Antibody variants against a Streptomyces regulator

The target was a predicted transcriptional regulator from Streptomyces, or possibly one domain of it. The site spanned several helices and neighbouring strands and loops, with many arginines among polar and hydrophobic side chains.

Target sequence: MNARRSRSPGGLEREVIACLAAAGDPRTASEVQAELGDGLAYNTVLTALSRLYVKGVLQRSPRGRAFAYRLAGGGAVDAEAAVTAHRMRMLLEAGKDRTSVLARFVGSLDEETEILLRALLDESERQDKP

The binder was an antibody Fv with a heavy chain (HC) and a light chain (LC).

Starting design: VH: QVQLVQSGAEVKKPGSSVKVSCKASGYIFAHYAIHWVRQAPGQGLEWMGEIILLRGKTDYNQRFKGRVTITADESTSTAYMELSSLRSEDTAVYYCARMGPDSGHDSPIWGQGTLVTVSS VL: DIVMTQTPLSLSVTPGQPASISCRSSQSLLDEDGYSLLHWYLQKPGQSPQLLIYEASNRASGVPDRFSGSGSGTDFTLKISRVEAEDVGVYYCMQSLEDPYTFGQGTKLEIK

The predicted pose of the binder on its target:
């Protein structure tokens, strides 16, 4: 019997996304558990599915007594971008000196990325206006 | 619309049992686990256990193993918690809660609480 | 069992001032995907507990943005940027990494 392997942060979520992308149709937590194998507990798989649903990466619908999950749209690449953005926010929230971290991050950007970031922030501010 | 409504307060003698009900409405009962948490007067919160309806699985805090039984009736969307061999230290408010699928919290819902008083 | 230790156990705060509550776990609360399974609840007088913050830093629906959570692993903080009268109650941290789920002792917040 093989020991269960440790995953990097976000590794299970990536596997779930890949599983659902390959399936092409909605899957329950039990079906995803069976596909992934590795001795994963049901609640572990359900937790990953629930997180991805809350992030808007997945949609779900009732299927009998369970939910069936599928990618909300945009495919696996867009799903992974959303997960990555959420993890960037988690990293920022975990630290003690948010201002210093942000200053160093912004200072490390190339000119093209800095311009893009500024444009995205300006766009976000305009959409908050009535 | 989503709510958990618990049975009324009870007064019990030491050595007896109590069974508290928790009626769910406004959602598909089997989709979420139901947890039970108690709070002695003036004290903090203590997790007692859960029932995972899709798997028919119950998990108990070992402090209560042997005395607590958690069940559910899907036809009435009702969960139950029974605590046996009651002692005065079991005087507490007992809550049922839907805490959402493990990590995401789809607006977690708590019942109003049920006071159980155990007096000799 | 994972022991959750809150400090302080009691806070008295002037309205409009900030408040900060610490929660420390006896072991890491990180799950396989790097999420900290640490949650903050408020129990207002005479009420059931209500969720404020889940997974260390995410505000629950309807929770004002003056509440924020931070931390990872074993060391967590709940902050209220400006305390209001409606914030009175007992604050609990809770872990859901492993059974049994366990709560901190609670921090009673009062207005002085």
């Amino acid at each position: 019997m093989n020991a269960r392997r440790s995953r990097s942060p976000g590794g299970l979520e990536r596997e779930v996304i890949a599983c659902l992308a390959a399936a092409g149709d909605p899957r329950t937590a039990s079906e995803v558990q069976a596909e992934l194998g590795d001795g994963l507990a049901y609640n572990t798989v359900l937790t990953a599915l629930s997180r991805l649903y809350v992030k808007g990466v997945l949609q779900r619908s009732p299927r009998g007594r369970a939910f069936a999950y599928r990618l909300a749209g945009g495919g696996a690449v867009d799903a992974e971008a959303a997960v990555t953005a959420h993890r960037m926010r988690m990293l920022l929230e975990a630290g003690k000196d948010r201002t210093s971290v942000l200053a160093r991050f912004v200072g490390s950007l190339d000119e093209e990325t800095e311009i893009l970031l500024r444009a995205l922030l300006d766009e976000s501010e305009r959409q908050d206006k009535p | 619309q989503v709510q958990l409504v618990q049975s009324g307060a009870e007064v019990k003698k030491p050595g007896s049992s109590v069974k508290v009900s928790c009626k769910a409405s406004g959602y598909i009962f089997a989709h979420y686990a139901i947890h039970w948490v108690r709070q002695a007067p003036g004290q903090g919160l203590e997790w007692m256990g859960e029932i995972i309806l899709l798997r028919g699985k119950t998990d108990y805090n070992q402090r209560f193993k042997g005395r607590v039984t958690i069940t559910a009736d899907e036809s009435t969307s009702t969960a139950y918690m029974e605590l046996s061999s009651l002692r005065s230290e079991d005087t507490a408010v007992y809550y049922c809660a839907r805490m959402g699928p493990d990590s995401g919290h789809d607006s977690p819902i708590w019942g109003q609480g049920t006071l159980v008083t155990v007096s000799s | 069992d994972i022991v959750m230790t809150q400090t302080p156990l009691s806070l008295s705060v002037t309205p409009g001032q900030p408040a900060s509550i610490s929660c420390r776990s006896s072991q890491s609360l990180l799950d396989e995907d790097g999420y900290s399974l640490l949650h903050w609840y408020l129990q207002k007088p005479g009420q059931s507990p209500q969720l404020l913050i889940y997974e260390a830093s995410n505000r629950a629906s309807g929770v004002p943005d003056r509440f924020s959570g931070s931390g990872s692993g074993t060391d967590f903080t709940l902050k209220i940027s400006r305390v209001e009268a409606e914030d009175v109650g007992v604050y609990y941290c809770m872990q859901s990494l492993e059974d049994p789920y366990t709560f901190g002792q609670g921090t009673k917040l009062e207005i002085k």

Numbering is sequential along each chain, and binder residues are marked HC or LC. Nothing was measured: all structures were computed, and each effect came from comparing predicted interfaces. Each step started from the best design so far.

Step 1 evaluated HC I52L, which neither helped nor hurt predicted binding. In CDR-H2, isoleucine had grazed target N43, whereas leucine rested against target Y42. Rearranging the same hydrophobic bulk brought no clear advantage, so the starting design stayed.

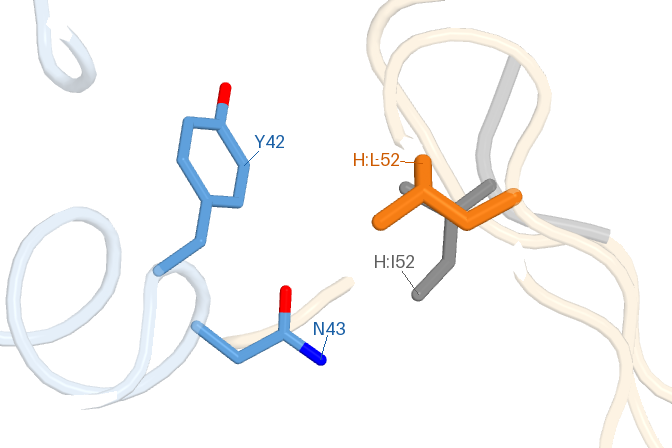
HC I52L near target Y42 and N43, with the old side chain gray, the new one orange and target residues blue. In every panel, a dashed line is a polar contact in that particular model; some don't hold up in repeat predictions, and the text doesn't count them.

Step 2 made HC L54E, which would probably improve binding. The CDR-H2 leucine had lain against target R65 and A66. Glutamate kept the A66 contact and hydrogen-bonded to target Y42, suggesting that an acceptor for the tyrosine hydroxyl was useful here. This became the best design so far.

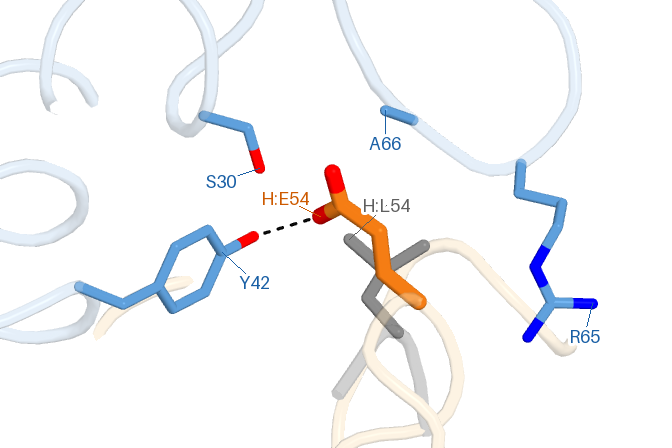
HC L54E with target S30, Y42, R65 and A66.

In step 3, the HC E54M mutant was expected to bind far less avidly than the best design so far. It had no reliable placement on the target. Methionine could not reproduce the carboxylate's bond to target Y42, though that does not explain why the similarly nonpolar leucine had docked. Glutamate stayed.

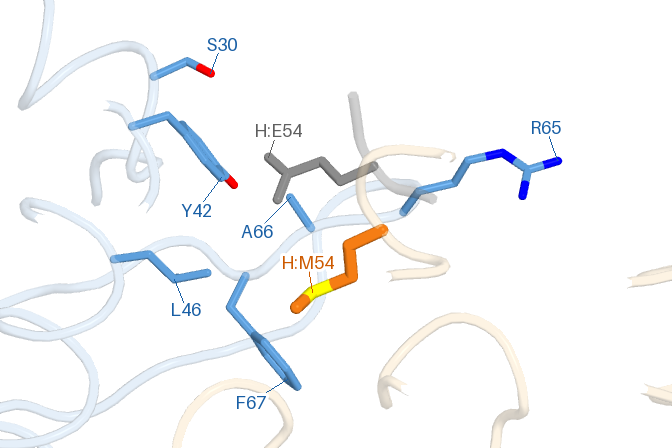
HC E54M with target Y42, R65, A66 and F67.

Step 4, LC D33Y, was predicted to be strongly affinity-reducing and was dropped. The CDR-L1 aspartate had hydrogen-bonded to the target backbone from G10 to E13, despite the like charge of E13. A bulky ring may not have fitted this niche, but the variant's position was too uncertain to tell.

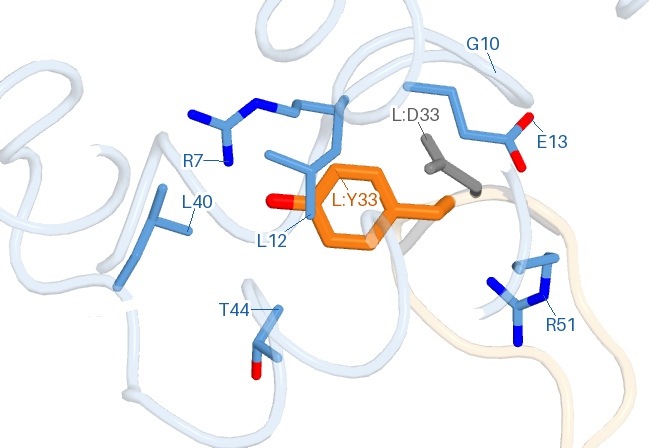
LC D33Y laid onto the earlier pose, near target G10, L12 and E13.

Step 5 evaluated HC E54D with LC D33N, Y35F and L37S, which together hurt predicted binding. The binder shifted, and the shorter HC D54 bonded to target T28 instead of Y42. LC N33 held only target E13, LC F35 lacked the hydroxyl that had bonded to target E13 and K55, and LC S37 lost a faint contact with target R51. No single cause could be isolated, and none of the replacements was kept.

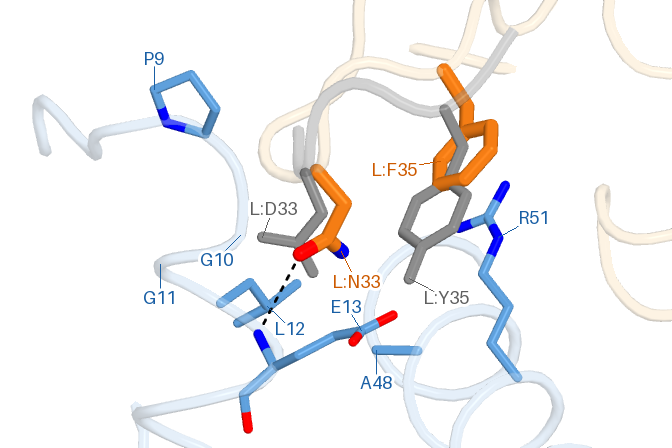
LC D33N and Y35F with target G10, L12, E13 and R51.

Step 6 made LC Y35K, which would probably compromise binding severely. The CDR-L1 tyrosine had bonded to target E13 and K55 while lying against R51, R87 and M90. Lysine gave no dependable complex, perhaps because it removed the ring and put positive charge among basic residues. Tyrosine was retained.

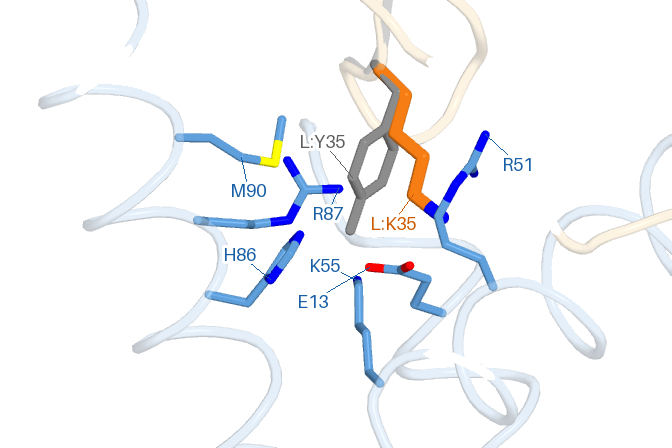
LC Y35K laid onto the earlier pose, among target E13, R51, K55, R87 and M90.

In step 7, the mutant combining HC I52V, E54R and G104L with LC E55G was expected to bind far less avidly and was discarded. It could not be placed with confidence. HC I52 and G104 had only brushed the target, but HC E54 had bonded to target Y42 and LC E55 had paired with target R51. Losing both acids against a basic surface was a plausible cause.

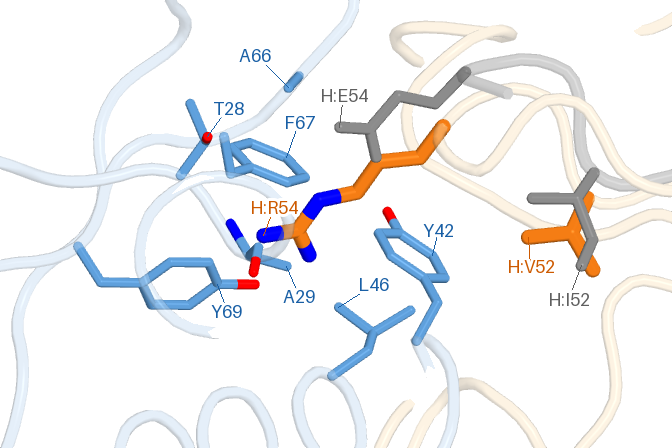
HC E54R and I52V laid onto the earlier pose, near target Y42, L46 and A66.

Step 8, HC A30T with I52M, was predicted to be affinity-enhancing. In CDR-H1, threonine kept alanine's contact with target R65 and added a hydrogen bond to its backbone. The flexible methionine settled against target N43, which isoleucine had scarcely reached, and HC E54 gained a backbone hydrogen bond to target R65. Either replacement could have been responsible, and both were carried forward.

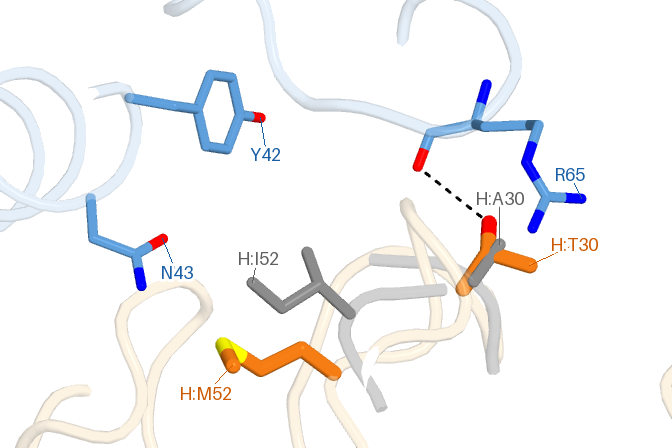
HC A30T and I52M with target Y42, N43 and R65.

Step 9 evaluated HC R55Q, which left predicted binding about the same. Both side chains leaned on target Y42 from CDR-H2, suggesting that this contact did not need a positive charge. The best design so far kept arginine.

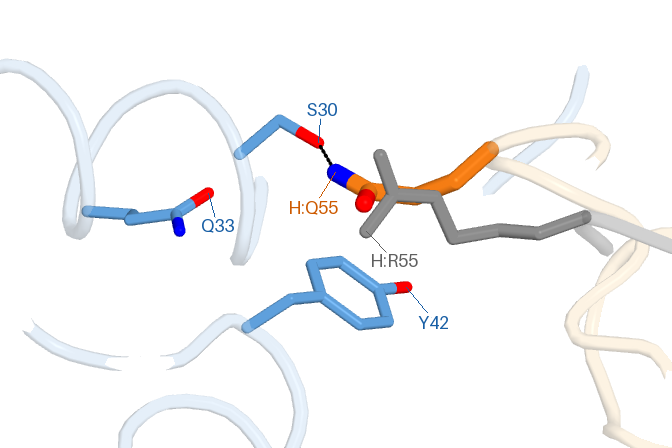
HC R55Q with target S30, Q33 and Y42.

Step 10 combined HC H31F, E54M and R55Q with LC S36N, which would probably weaken binding greatly. No trustworthy arrangement emerged, and the set was dropped. HC H31 had nestled against target P62 and F67 and bonded to the backbone of G64 and A66, bonds a phenyl ring cannot make. However, HC E54M had been very damaging alone, so the histidine's share was unclear. HC R55Q had been neutral, and LC S36 had made no steady contact.

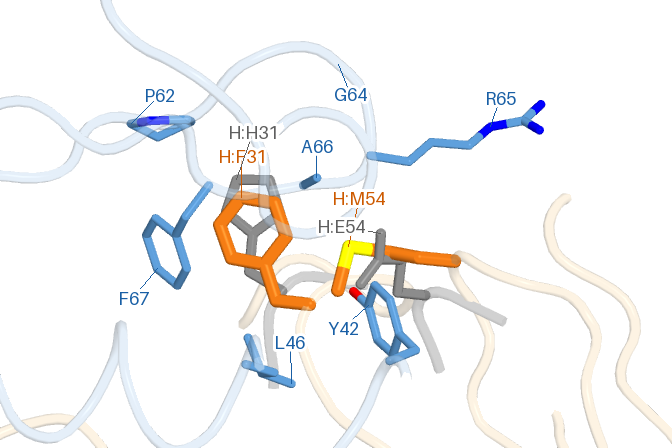
HC H31F and E54M with target Y42, P62, G64, A66 and F67.

In step 11, the mutant carrying HC P101K with LC D31W, D33K and Y35D was expected to bind much less avidly and was set aside. The replacements removed a proline resting on target L46, an acid paired with R51, an acid holding the backbone around G10, and a tyrosine bonded to E13, K55 and R87. Without a reliable model of the complex, these losses could not be separated.

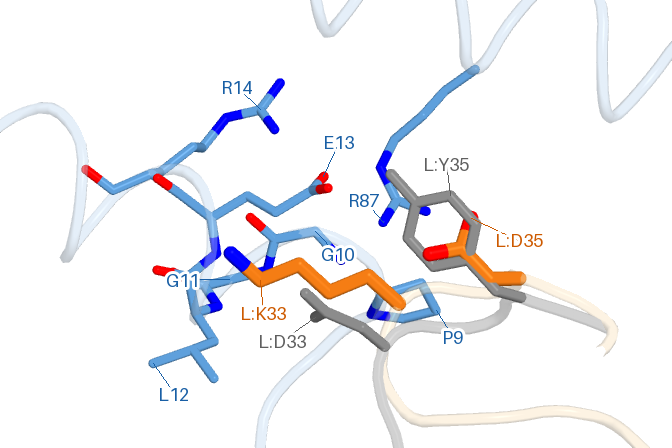
LC D33K and Y35D laid onto the earlier pose, near target G10, E13 and R87.

Step 12, LC N58S, was computed to be affinity-enhancing and was adopted. This CDR-L2 asparagine had bonded to target R89 in the starting design, but by now it only grazed target H86, as did serine. The contacts did not explain the gain.

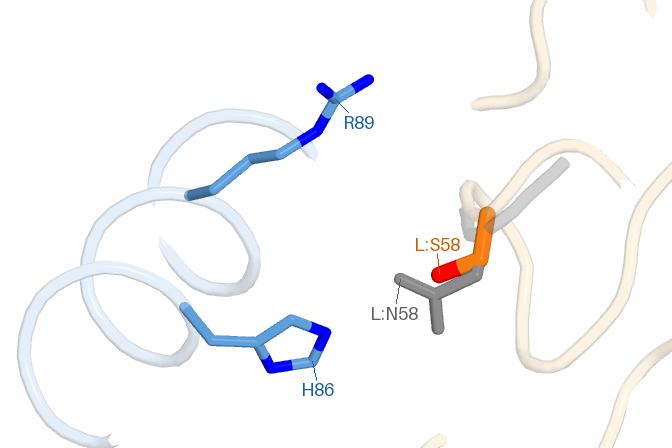
LC N58S with target H86 and R89.

Step 13 evaluated HC I28F, Y32P and R55T with LC Y54N, which badly hurt predicted binding and were not kept. The binder shifted. HC F28 lost isoleucine's contact with target P62, and HC P32 met target Y42 and L46 where tyrosine had engaged R60 and F67. HC T55 only skimmed target S30 and Y42, while framework LC N54 lost a light touch on target V54. Proline may have distorted CDR-H1, but it was not tested alone.

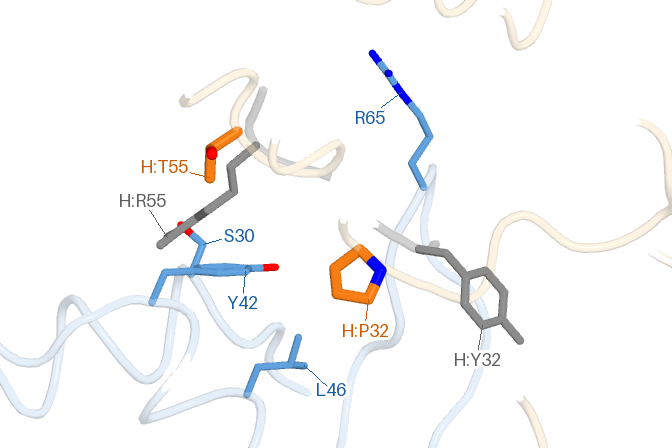
HC Y32P and R55T near target S30, Y42 and L46, with the old binder laid onto the new pose.

Step 14 paired HC P101Q with LC E55Q, which would probably compromise binding. In CDR-H3, proline's packing against target L46 and F67 gave way to glancing contacts, while the neutral LC Q55 lost the salt bridge to target R51. HC D102 picked up that arginine, apparently without making up for the losses. Neither replacement was kept.

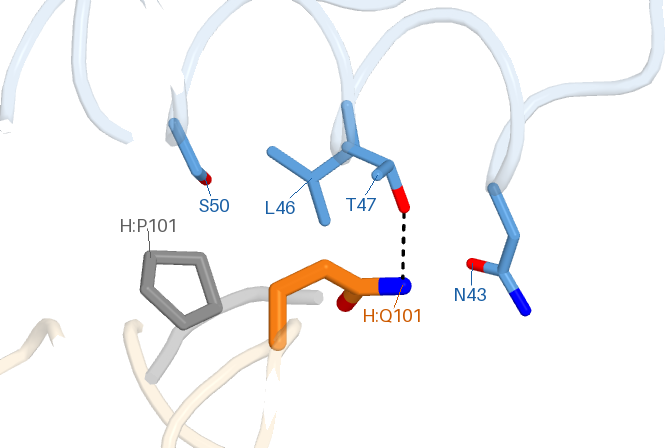
HC P101Q near target N43, L46, T47 and S50, with the old binder laid onto the new pose.

In step 15, the mutant combining HC A33S and R55Q with LC L37D and S58N was expected to bind more avidly. LC D37 formed a salt bridge with target R51, which leucine had only brushed. HC Q55 stayed against target Y42 and now bonded to S30 and Q33. HC S33 lightly touched target N43, as the restored LC N58 did target R89. Elsewhere, HC E50 and E54 gained bonds to target N43 and S30, respectively. The added polar contacts may explain the gain, although HC R55Q alone had been neutral. All four replacements were carried forward.

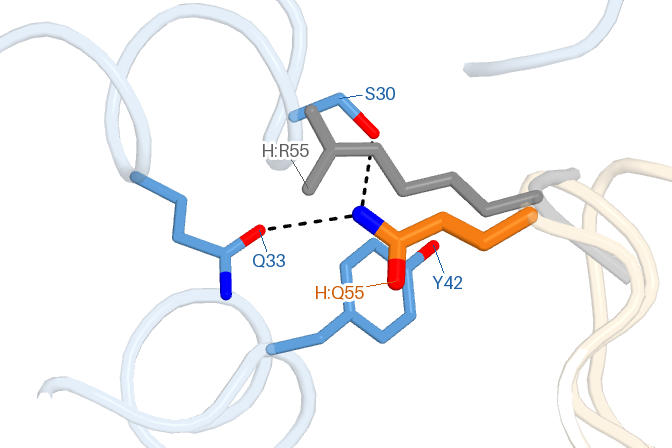
HC R55Q near target S30, Q33 and Y42, with the old binder laid onto the new pose.

Step 16, HC T30A, E54L and Q55M with LC D99T, was predicted to be strongly affinity-reducing and was rejected. The new HC side chains still lay against target R65, A66 and Y42, but their positions lost the hydrogen bonds to target S30, Q33, Y42 and R65. LC position 99 made no lasting contact either way. Packing alone seemed a poor substitute for those bonds.

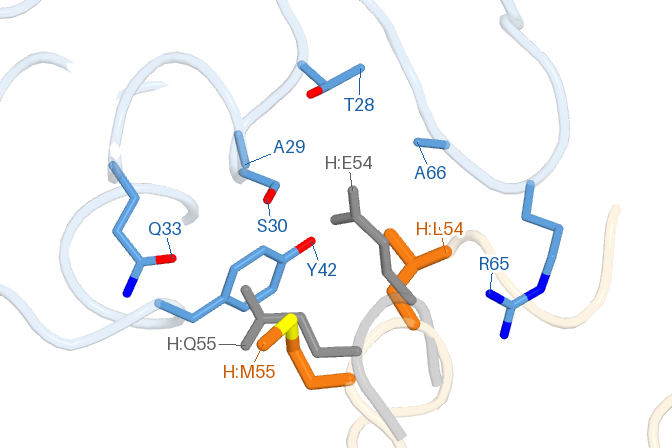
HC E54L and Q55M with target S30, Q33, Y42, R65 and A66.

The best design overall came from step 15 and carried HC A30T, A33S, I52M, L54E and R55Q with LC L37D. Its predicted binding was far better than the starting design's, with moderate confidence in the modelled interface.

Final design: VH: QVQLVQSGAEVKKPGSSVKVSCKASGYIFTHYSIHWVRQAPGQGLEWMGEIMLEQGKTDYNQRFKGRVTITADESTSTAYMELSSLRSEDTAVYYCARMGPDSGHDSPIWGQGTLVTVSS VL: DIVMTQTPLSLSVTPGQPASISCRSSQSLLDEDGYSDLHWYLQKPGQSPQLLIYEASNRASGVPDRFSGSGSGTDFTLKISRVEAEDVGVYYCMQSLEDPYTFGQGTKLEIK

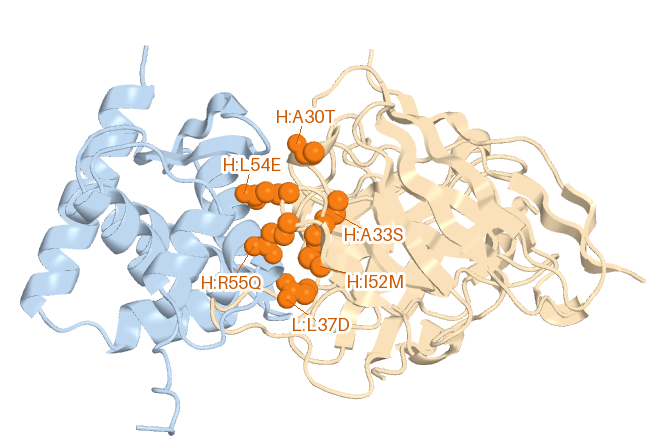
The final complex, with the target pale blue, the binder pale orange and side chains that differ from the start as orange spheres.

The predictions favored acids facing the target's arginines: LC D31, D37 and E55 around R51, LC E32 at R7, HC D106 at R60 and HC E74 at R65. They also favored side chains that both packed and hydrogen-bonded. The clearest cases were HC E54 at target Y42, the small LC D33 at the target backbone near L12, and the aromatic LC Y35 between target E13 and K55. Support for HC T30 and H31 along the target's R65 loop, HC M52 and Q55 around target Y42, and HC P101 on target L46 came only from combined replacements. The changes to avoid, on these predictions, were a nonpolar residue at HC 54, a bulky ring at LC 33, a positive charge at LC 35 and, less certainly, the removal of acids near target R51.